Engineer: The target is a peptidase C39 family protein from Acetobacteraceae: MLPPPANDRRLRRPEDFAGERGGHAPWCGPTAVATAAGLDYASACALLAQVAPDRYPPGREVVTAWWRDLLGALGLAGIPAEPRPVEGRKTLTRAVRDGLPAGWWLARVTGHFCLLEVARGGARVFDNRLHGEALSPSAHGRRRVTHLARVPTPPGAE

The starting design is an 86-residue minibinder: SNERTFDEFERLLERLRREGTPAESEAANIALHAAREERERGEPPSDVIEAFAYRTGETERSGERPELARTMRRVLGRLERILRAN

Predicted complex (target, then binder):
């Protein structure tokens, strides 16, 4: 057996994606795709460009993205995403408290994307700035959630 | 009405994208993508303000594009005025 890479390899942090970008801070859309699919940042951007080249032309930063394009990019990467309807207008905290099943979720709040690790007692937030912070008012908890999709455990999140 | 507000958003943003400085054109493009997504989803125009405000804040916090950030803040203000006027 080779060295234990699974224990030495962890979910990549925002700093790791910034390193791939010459120190430039990553954006939330490509970060969500790259994290969920275990891809480098450029590959996540390329998948978005494949899905919607008019919205994500090569050579332009992906500052914002559409939900359906993230699902399309994950699909191209072989990552199943199972959308779950969001009933009513609720905050991300409320959605988790209303019984979101344990596991990993792609979430869109107004203007932003993140991944959630939902577990007993709450959720941890992962995006282009946060890396496992507890869901709270300072970690998107009060933002209105618009979309949720269950995703497999991201590579490196064992 | 929501449709009139969205029309005014897009009219301003299209003009800035076409005729603005490079920073204005980029800021307008970012805002326009948000406006079109929220409009297609049937959301109120205030969701465009919320989405673009979040992007503006992220751009400010990064510190990497200060002229773009300042320009986004100015564009945000213009969108807010349109929303209040309708």
């Amino acid at each position: 057996m080779l060295p234990p890479p699974a224990n030495d390899r962890r979910l990549r942090r925002p700093e790791d994606f910034a390193g791939e970008r010459g120190g430039h801070a990553p954006w939330c859309g490509p970060t969500a795709v790259a994290t969920a699919a275990g891809l480098d940042y450029a590959s996540a951007c390329a998948l978005l460009a494949q899905v919607a080249p008019d919205r994500y032309p090569p050579g332009r930063e992906v500052v914002t993205a559409w939900w359906r394009d993230l699902l399309g990019a994950l699909g191209l990467a072989g990552i199943p995403a199972e959308p779950r309807p969001v009933e009513g207008r609720k905050t991300l905290t409320r959605a988790v408290r209303d019984g979101l099943p344990a596991g990993w979720w792609l979430a869109r709040v107004t203007g932003h994307f993140c991944l959630l690790e939902v577990a007993r007692g709450g959720a941890r937030v992962f995006d282009n700035r946060l890396h496992g912070e507890a869901l709270s008012p300072s970690a998107h908890g009060r933002r209105r959630v618009t979309h949720l999709a269950r995703v497999p455990t991201p590579p490196g999140a064992e | 009405s929501n449709e009139r507000t969205f029309d005014e958003f897009e009219r301003l943003l299209e003009r800035l994208r076409r005729e603005g400085t490079p920073a204005e054109s980029e800021a307008a493009n970012i805002a326009l993508h948000a406006a079109r997504e929220e409009r297609e989803r049937g959301e109120p125009p205030s969701d465009v303000i919320e989405a673009f405000a979040y992007r503006t804040g992220e751009t400010e916090r990064s510190g990497e594009r200060p002229e773009l950030a300042r320009t986004m803040r100015r564009v945000l203000g213009r969108l807010e005025r349109i929303l209040r006027a309708n």

Where do they meet?

Analyst: The binder's second helix lies against target Val63, Thr64 and Trp66, and its third against target Thr110, Gly111 and His112. The site is mostly loops and rich in arginine. Every structure and outcome here is computed, not measured.

Engineer: Binder Glu58, in the third helix, only grazes target Trp27, Asn128 and Arg129. Would you expect Glu58Arg to destabilise the complex?

Analyst: Yes, the complex is predicted to be less stable, so the starting design remains the baseline. The arginine just brushes target Arg129, and hydrogen bonds to target His24 and His112 disappear elsewhere. A positive charge probably sits poorly beside that target arginine.

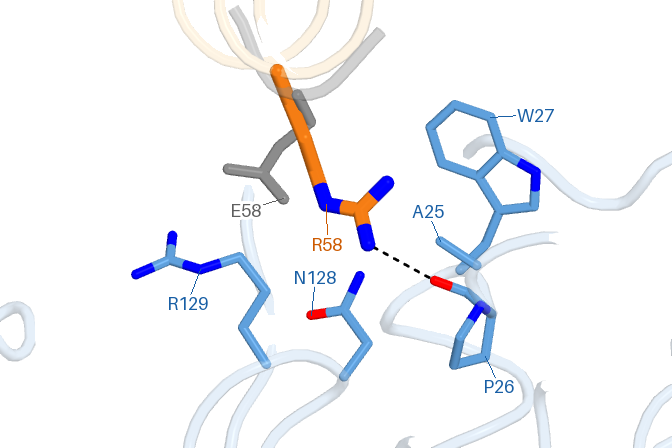
Glu58Arg near target Trp27, Asn128 and Arg129, with the old side chain gray, the new one orange and target residues blue. These views use one predicted model apiece and draw its polar contacts as dashes; the text follows the consensus of the predictions, so the two can differ.

Engineer: Binder Arg55, on the same helix, rests against target Val63 and Thr64 and hydrogen-bonds to His112 and the Val63 and Gly111 backbones. Is Arg55Tyr likely to hurt the interaction?

Analyst: No, it is predicted to help, and this design becomes the baseline. Tyrosine gives up those hydrogen bonds but nestles among target Trp27, Val63, Thr64 and Gly111. A broad ring seems to suit this partly nonpolar patch.

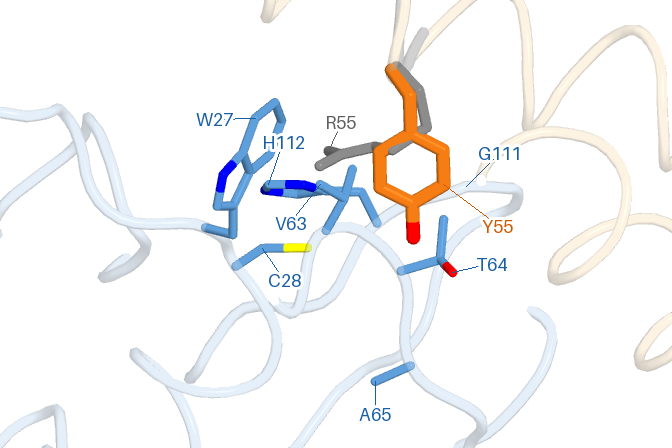
Arg55Tyr with target Trp27, Val63, Thr64, Gly111 and His112.

Engineer: With the tyrosine lying in that patch, what does Tyr55Leu do to affinity?

Analyst: It sharply reduces predicted affinity, so tyrosine stays. The binder can no longer be placed reliably, leaving no contacts to interpret. Shorter, branched leucine may fail to span a space that tyrosine and arginine both reach across.

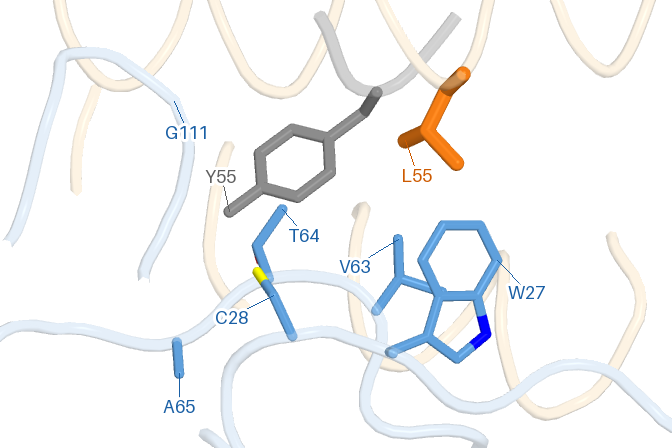
Tyr55Leu overlaid on the baseline's pose, with target Trp27, Val63, Thr64 and Gly111.

Engineer: Binder His33, in the second helix, fits against target Arg55, Tyr56, Thr64, Ala65 and Trp66. How does His33Tyr alter recognition of the target?

Analyst: Modelled recognition worsens greatly, and histidine is kept. Tyrosine hydrogen-bonds to the backbones of target Asp54 and Arg55 but retains packing only with Arg55, although the backbone bond to Trp66 survives. The larger ring probably cannot fit the same niche.

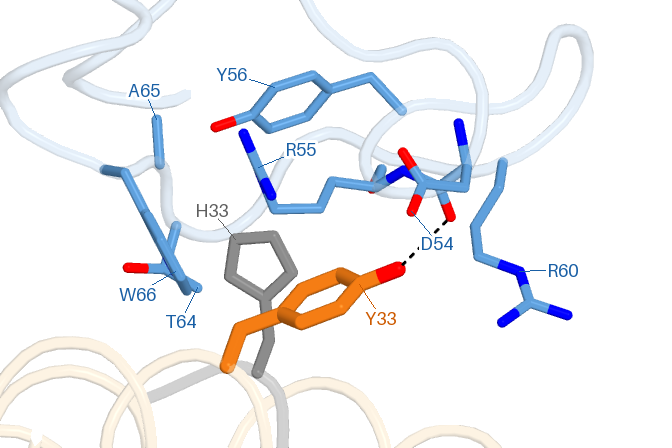
His33Tyr with target Asp54, Arg55, Tyr56, Thr64 and Trp66.

Engineer: Glu64, in a binder loop, touches target His24 and hydrogen-bonds to it and to the Ala25 backbone. Would Glu64His destabilise the complex?

Analyst: Yes, destabilisation is expected, and the baseline holds. Histidine still touches target His24 but makes neither hydrogen bond, suggesting that the carboxylate helps fasten this loop.

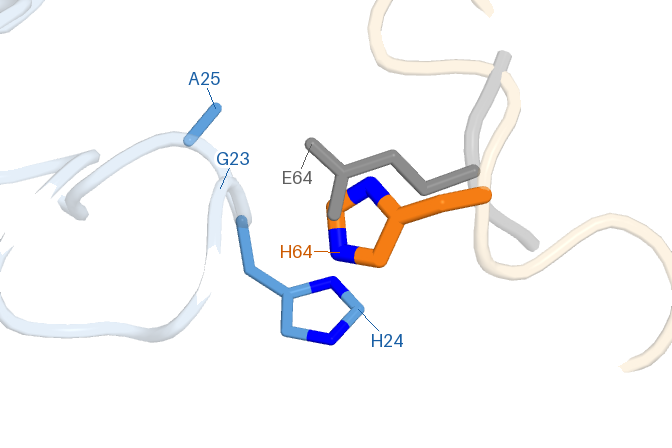
Glu64His with target Gly23, His24 and Ala25.

Engineer: In the binder's second helix, Glu37 and Glu38 both form salt bridges with target Arg108. The former also contacts target Trp66 and hydrogen-bonds to the Trp67 backbone. Is Glu37Phe/Glu38Trp likely to hurt?

Analyst: Yes, it is predicted to hurt badly, and both glutamates stay. No dependable bound arrangement emerges. Replacing the arginine's charge partners with bulky rings is a plausible cause, though neither mutation can be blamed alone.

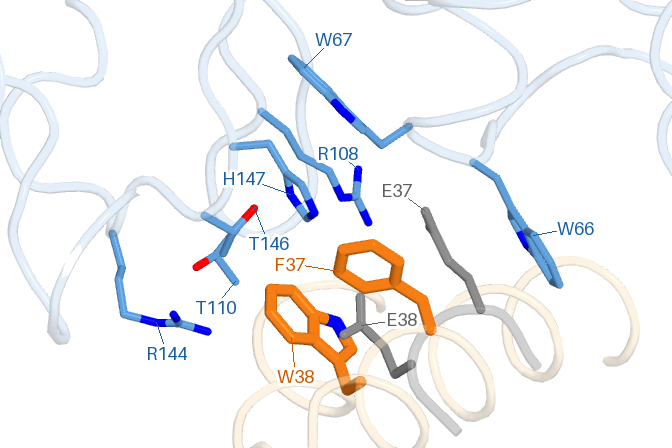
Glu37Phe/Glu38Trp with target Trp66, Trp67 and Arg108.

Engineer: Further along that helix, binder Glu40 touches target Trp66 and forms a salt bridge with Arg68. What does Glu40His do to affinity?

Analyst: It reduces computed affinity, so the baseline stands. Histidine keeps the contact with target Trp66 and hydrogen-bonds to Arg68, probably a poor substitute for pairing opposite charges.

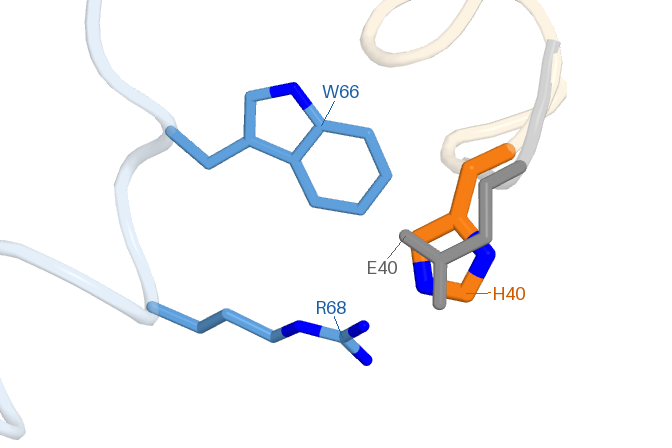
Glu40His with target Trp66 and Arg68.

Engineer: How does Glu40Trp, replacing the same glutamate beside target Trp66 and Arg68, alter recognition?

Analyst: Predicted recognition worsens, and glutamate remains. Tryptophan leans on target Arg68 and loses Trp66. Both replacements sacrifice the salt bridge, which suggests that charge matters more here than a ring's surface.

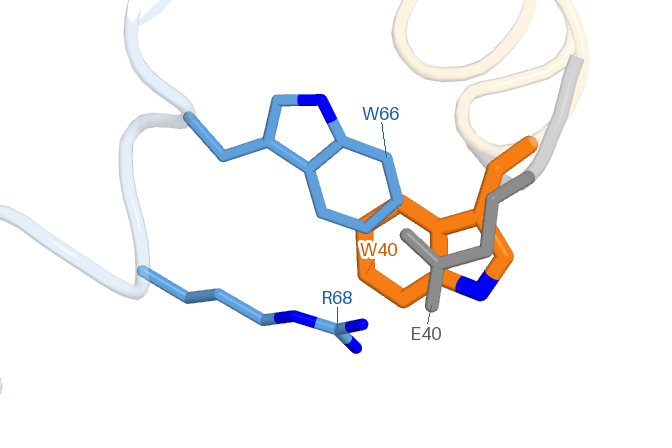
Glu40Trp with target Trp66 and Arg68.

Engineer: In the third helix, binder Tyr54 lies against target His112, His140 and Arg143, hydrogen-bonding to His112. Binder Ser62 has no lasting contact. Would you expect Tyr54Arg/Ser62Thr to destabilise the complex?

Analyst: No, predicted stability stays about the same, and the pair is not adopted. The arginine meets target Gly111 and the like-charged Arg143, while threonine reaches target Ala25. New packing may offset the lost ring contacts, but the two effects cannot be separated.

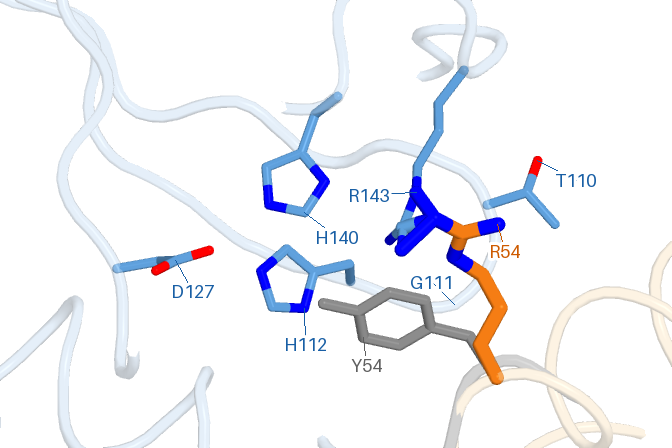
Tyr54Arg with target Gly111, His112, His140 and Arg143.

Engineer: Binder Arg41, in the second helix, touches and hydrogen-bonds to target His147. Is Arg41Phe likely to hurt the interaction?

Analyst: No, it is expected to help, and it joins Tyr55 in the baseline. The ring lies against target Arg108 and His147. It probably benefits from offering them a flat face while removing a positive charge from an already positive area.

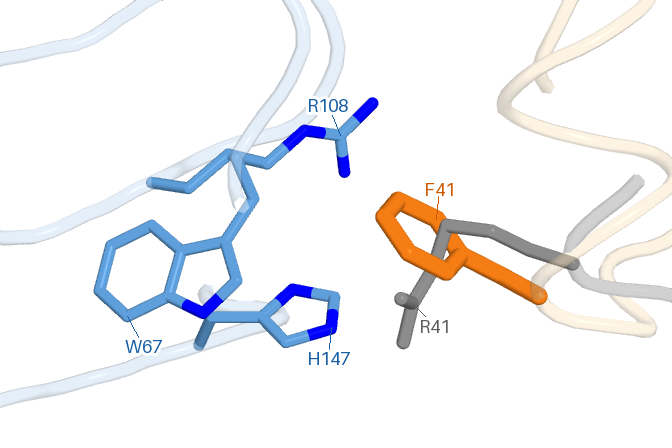
Arg41Phe with target Trp67, Arg108 and His147.

Engineer: Binder Tyr54 still hydrogen-bonds to target His112 and contacts His140 and Arg143. What does Tyr54Phe do to affinity?

Analyst: It leaves predicted affinity essentially alone, so tyrosine stays. Phenylalanine preserves the packing against those target residues without the hydrogen bond, implying that the hydroxyl adds little.

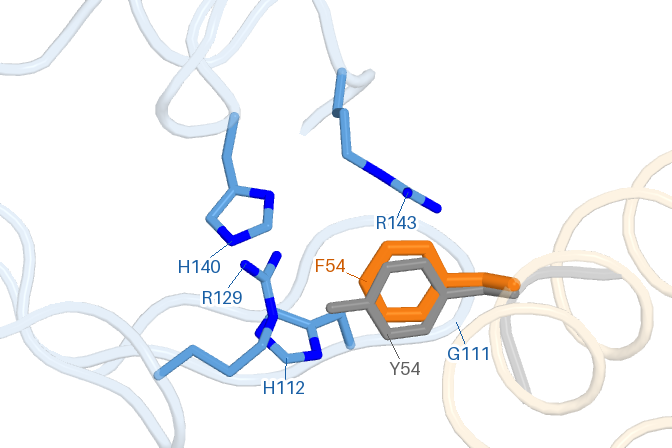
Tyr54Phe with target His112, His140 and Arg143.

Engineer: In the third helix, binder Asp47 now pairs with target Arg89 and Arg144 and touches Thr110. Binder Glu58 pairs with target Arg129 and touches Trp27. How does Asp47Ala/Glu58Leu alter recognition?

Analyst: Modelled recognition worsens severely, so both acids are kept. The binder finds no convincing position on the target. Losing salt bridges at separate points along the helix could explain this, but each mutation's share is unknown.

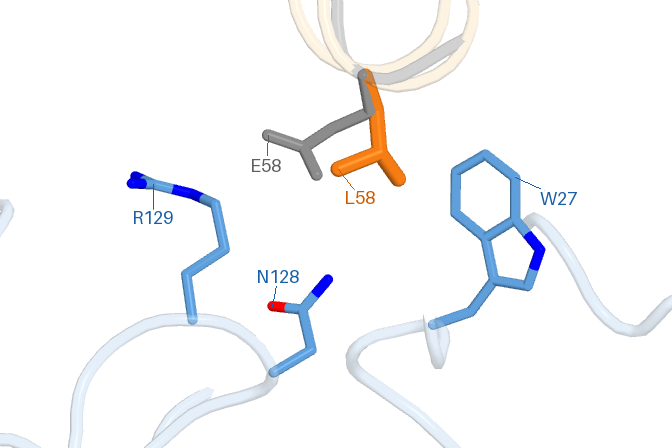
Glu58Leu overlaid on the baseline's pose, with target Trp27, Asn128 and Arg129.

Engineer: In this baseline, binder His33 occupies its earlier niche and also hydrogen-bonds to target Thr64 and Trp66. Would His33Tyr destabilise this complex?

Analyst: Yes, strong destabilisation is predicted, and histidine again stays. Tyrosine merely skims target Asp54, Arg55, Thr64 and Trp66. The same result in two backgrounds supports the idea of a niche sized for the smaller ring.

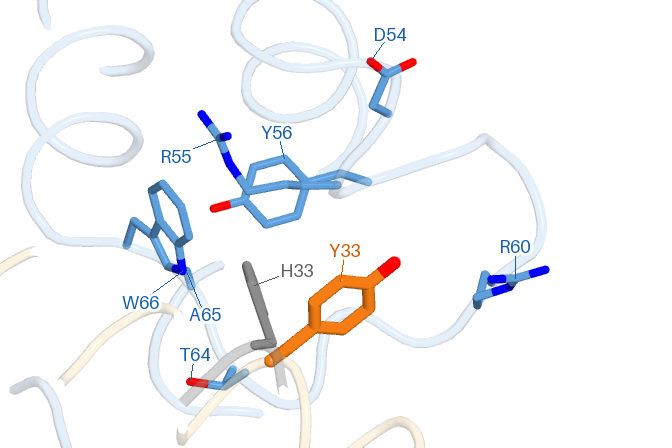
His33Tyr with target Asp54, Arg55, Thr64 and Trp66.

Engineer: In the second helix, binder Asn29 hardly reaches target Arg60, and binder Ala34 has no consistent contact. Is Asn29Trp/Ala34Ile likely to hurt?

Analyst: No, it is predicted to help a great deal, and both mutations enter the baseline. Tryptophan lies against target Pro57 and Arg60, and isoleucine against target Thr64. The larger side chains probably bury surface that was left open, though neither can take the credit alone.

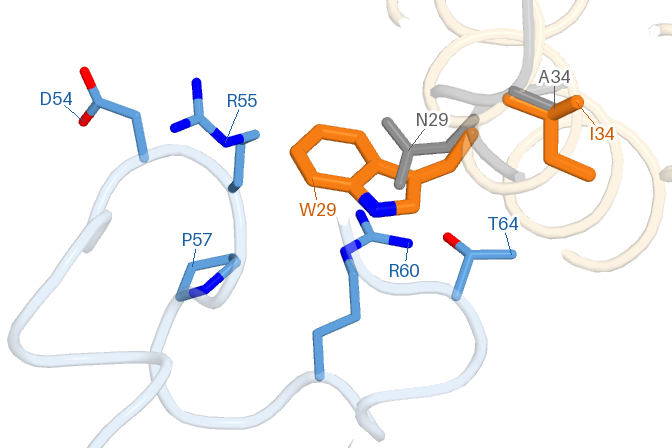
Asn29Trp/Ala34Ile with target Pro57, Arg60 and Thr64.

Engineer: Binder Arg61, in the third helix, sits near the like-charged target Arg129. What does Arg61Ala do to affinity?

Analyst: Computed affinity is about the same, and the baseline is unchanged. Alanine makes no persistent target contact. Removing the charge brings no clear benefit, so any repulsion was probably weak.

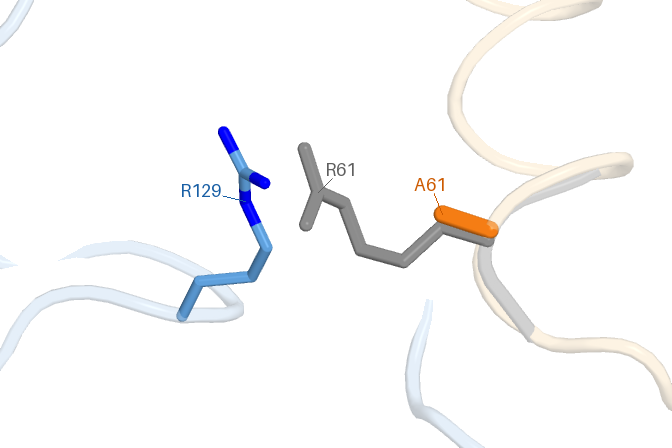
Arg61Ala with target Arg129.

Engineer: Binder Ile30, in the second helix, rests on target Val63. How does Ile30Phe alter recognition?

Analyst: Predicted recognition worsens greatly, so isoleucine stays. Phenylalanine still meets target Val63, but target Thr64 loses its hydrogen bond with binder His33 and its packing with binder Ile34. The ring may nudge those neighbours out of place.

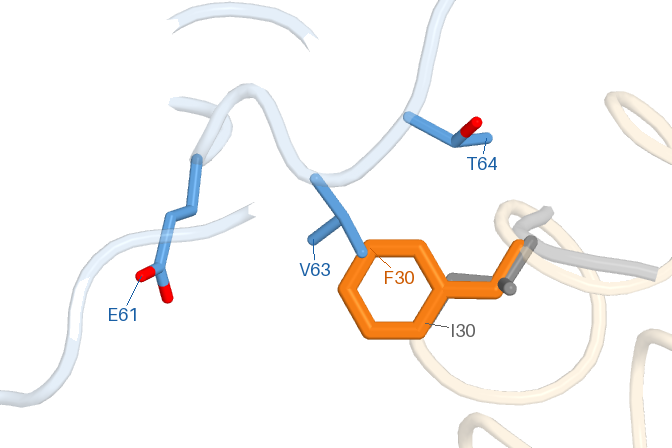
Ile30Phe with target Glu61, Val63 and Thr64.

Engineer: Binder Glu37 still engages target Trp66, the Trp67 backbone and Arg108, while binder Phe41 covers target Arg108 and His147. Would you expect Glu37Met/Phe41Thr to destabilise the complex?

Analyst: Yes, the modelled complex is far less stable, and the baseline holds. Methionine touches target Trp66 and Arg108 without the salt bridge or backbone hydrogen bond, and threonine scarcely reaches target His147. Lost polar bonds, lost ring packing or both could be responsible.

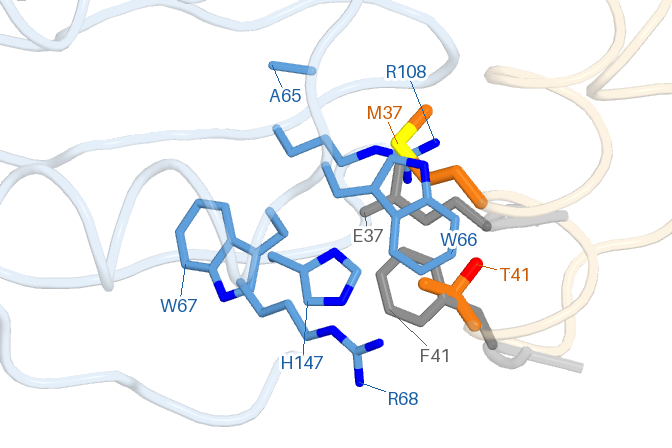
Glu37Met/Phe41Thr with target Trp66, Trp67, Arg108 and His147.

Engineer: Binder Trp29 lies on target Pro57 and Arg60, and binder Tyr54 on target His112, His140 and Arg143. Is Trp29Tyr/Tyr54Arg likely to hurt?

Analyst: No, the predicted interaction is much the same, and neither mutation is kept. The new tyrosine retains the tryptophan's partners and hydrogen-bonds to the target Arg55 backbone. The arginine hydrogen-bonds to target His112 and the Gly111 backbone, perhaps balancing its closeness to positive Arg143.

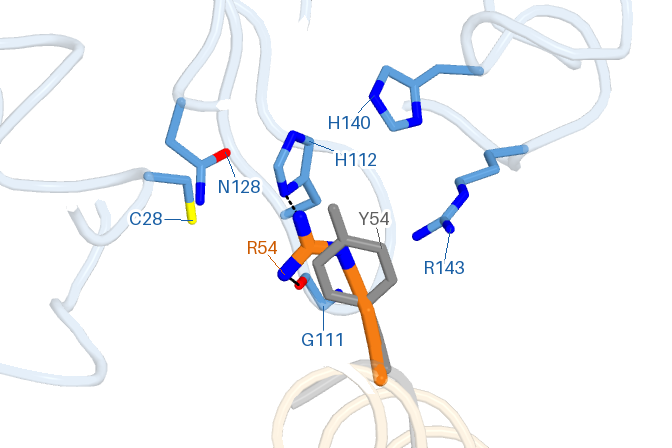
Tyr54Arg with target Gly111, His112, His140 and Arg143.

Engineer: Which design ranks best overall?

Analyst: The one carrying Asn29Trp/Ala34Ile/Arg41Phe/Arg55Tyr. It is predicted to bind far better than the start, with a confidently modelled interface. Its sequence is: SNERTFDEFERLLERLRREGTPAESEAAWIALHIAREEREFGEPPSDVIEAFAYYTGETERSGERPELARTMRRVLGRLERILRAN

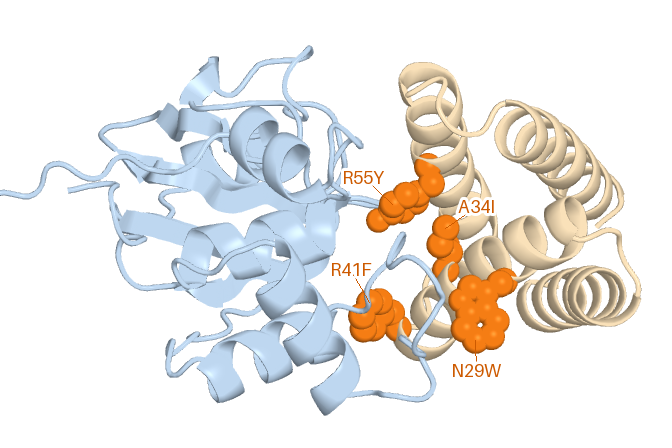
The whole final complex, with the target pale blue, the binder pale orange and side chains that differ from the start as orange spheres.

Engineer: What does this target want from a binder?

Analyst: The predictions favor aromatic packing surrounded by acids that meet the target's arginines. On the binder, that means Tyr55 against target Trp27 and Val63, Phe41 against target Arg108 and His147, and an aromatic residue at binder position 29 together with Ile34.

They also favor keeping binder Glu40 for its salt bridge and Glu64 for its hydrogen bonds. Binder Glu37, Glu38, Asp47 and Glu58 look worth preserving too, although most of that evidence comes from paired mutations. Binder positions 54 and 61 appear more forgiving.

The binder changes to avoid are enlarging Ile30 to phenylalanine or His33 to tyrosine, putting leucine at 55 or arginine at 58, and trading the interface acids for nonpolar side chains.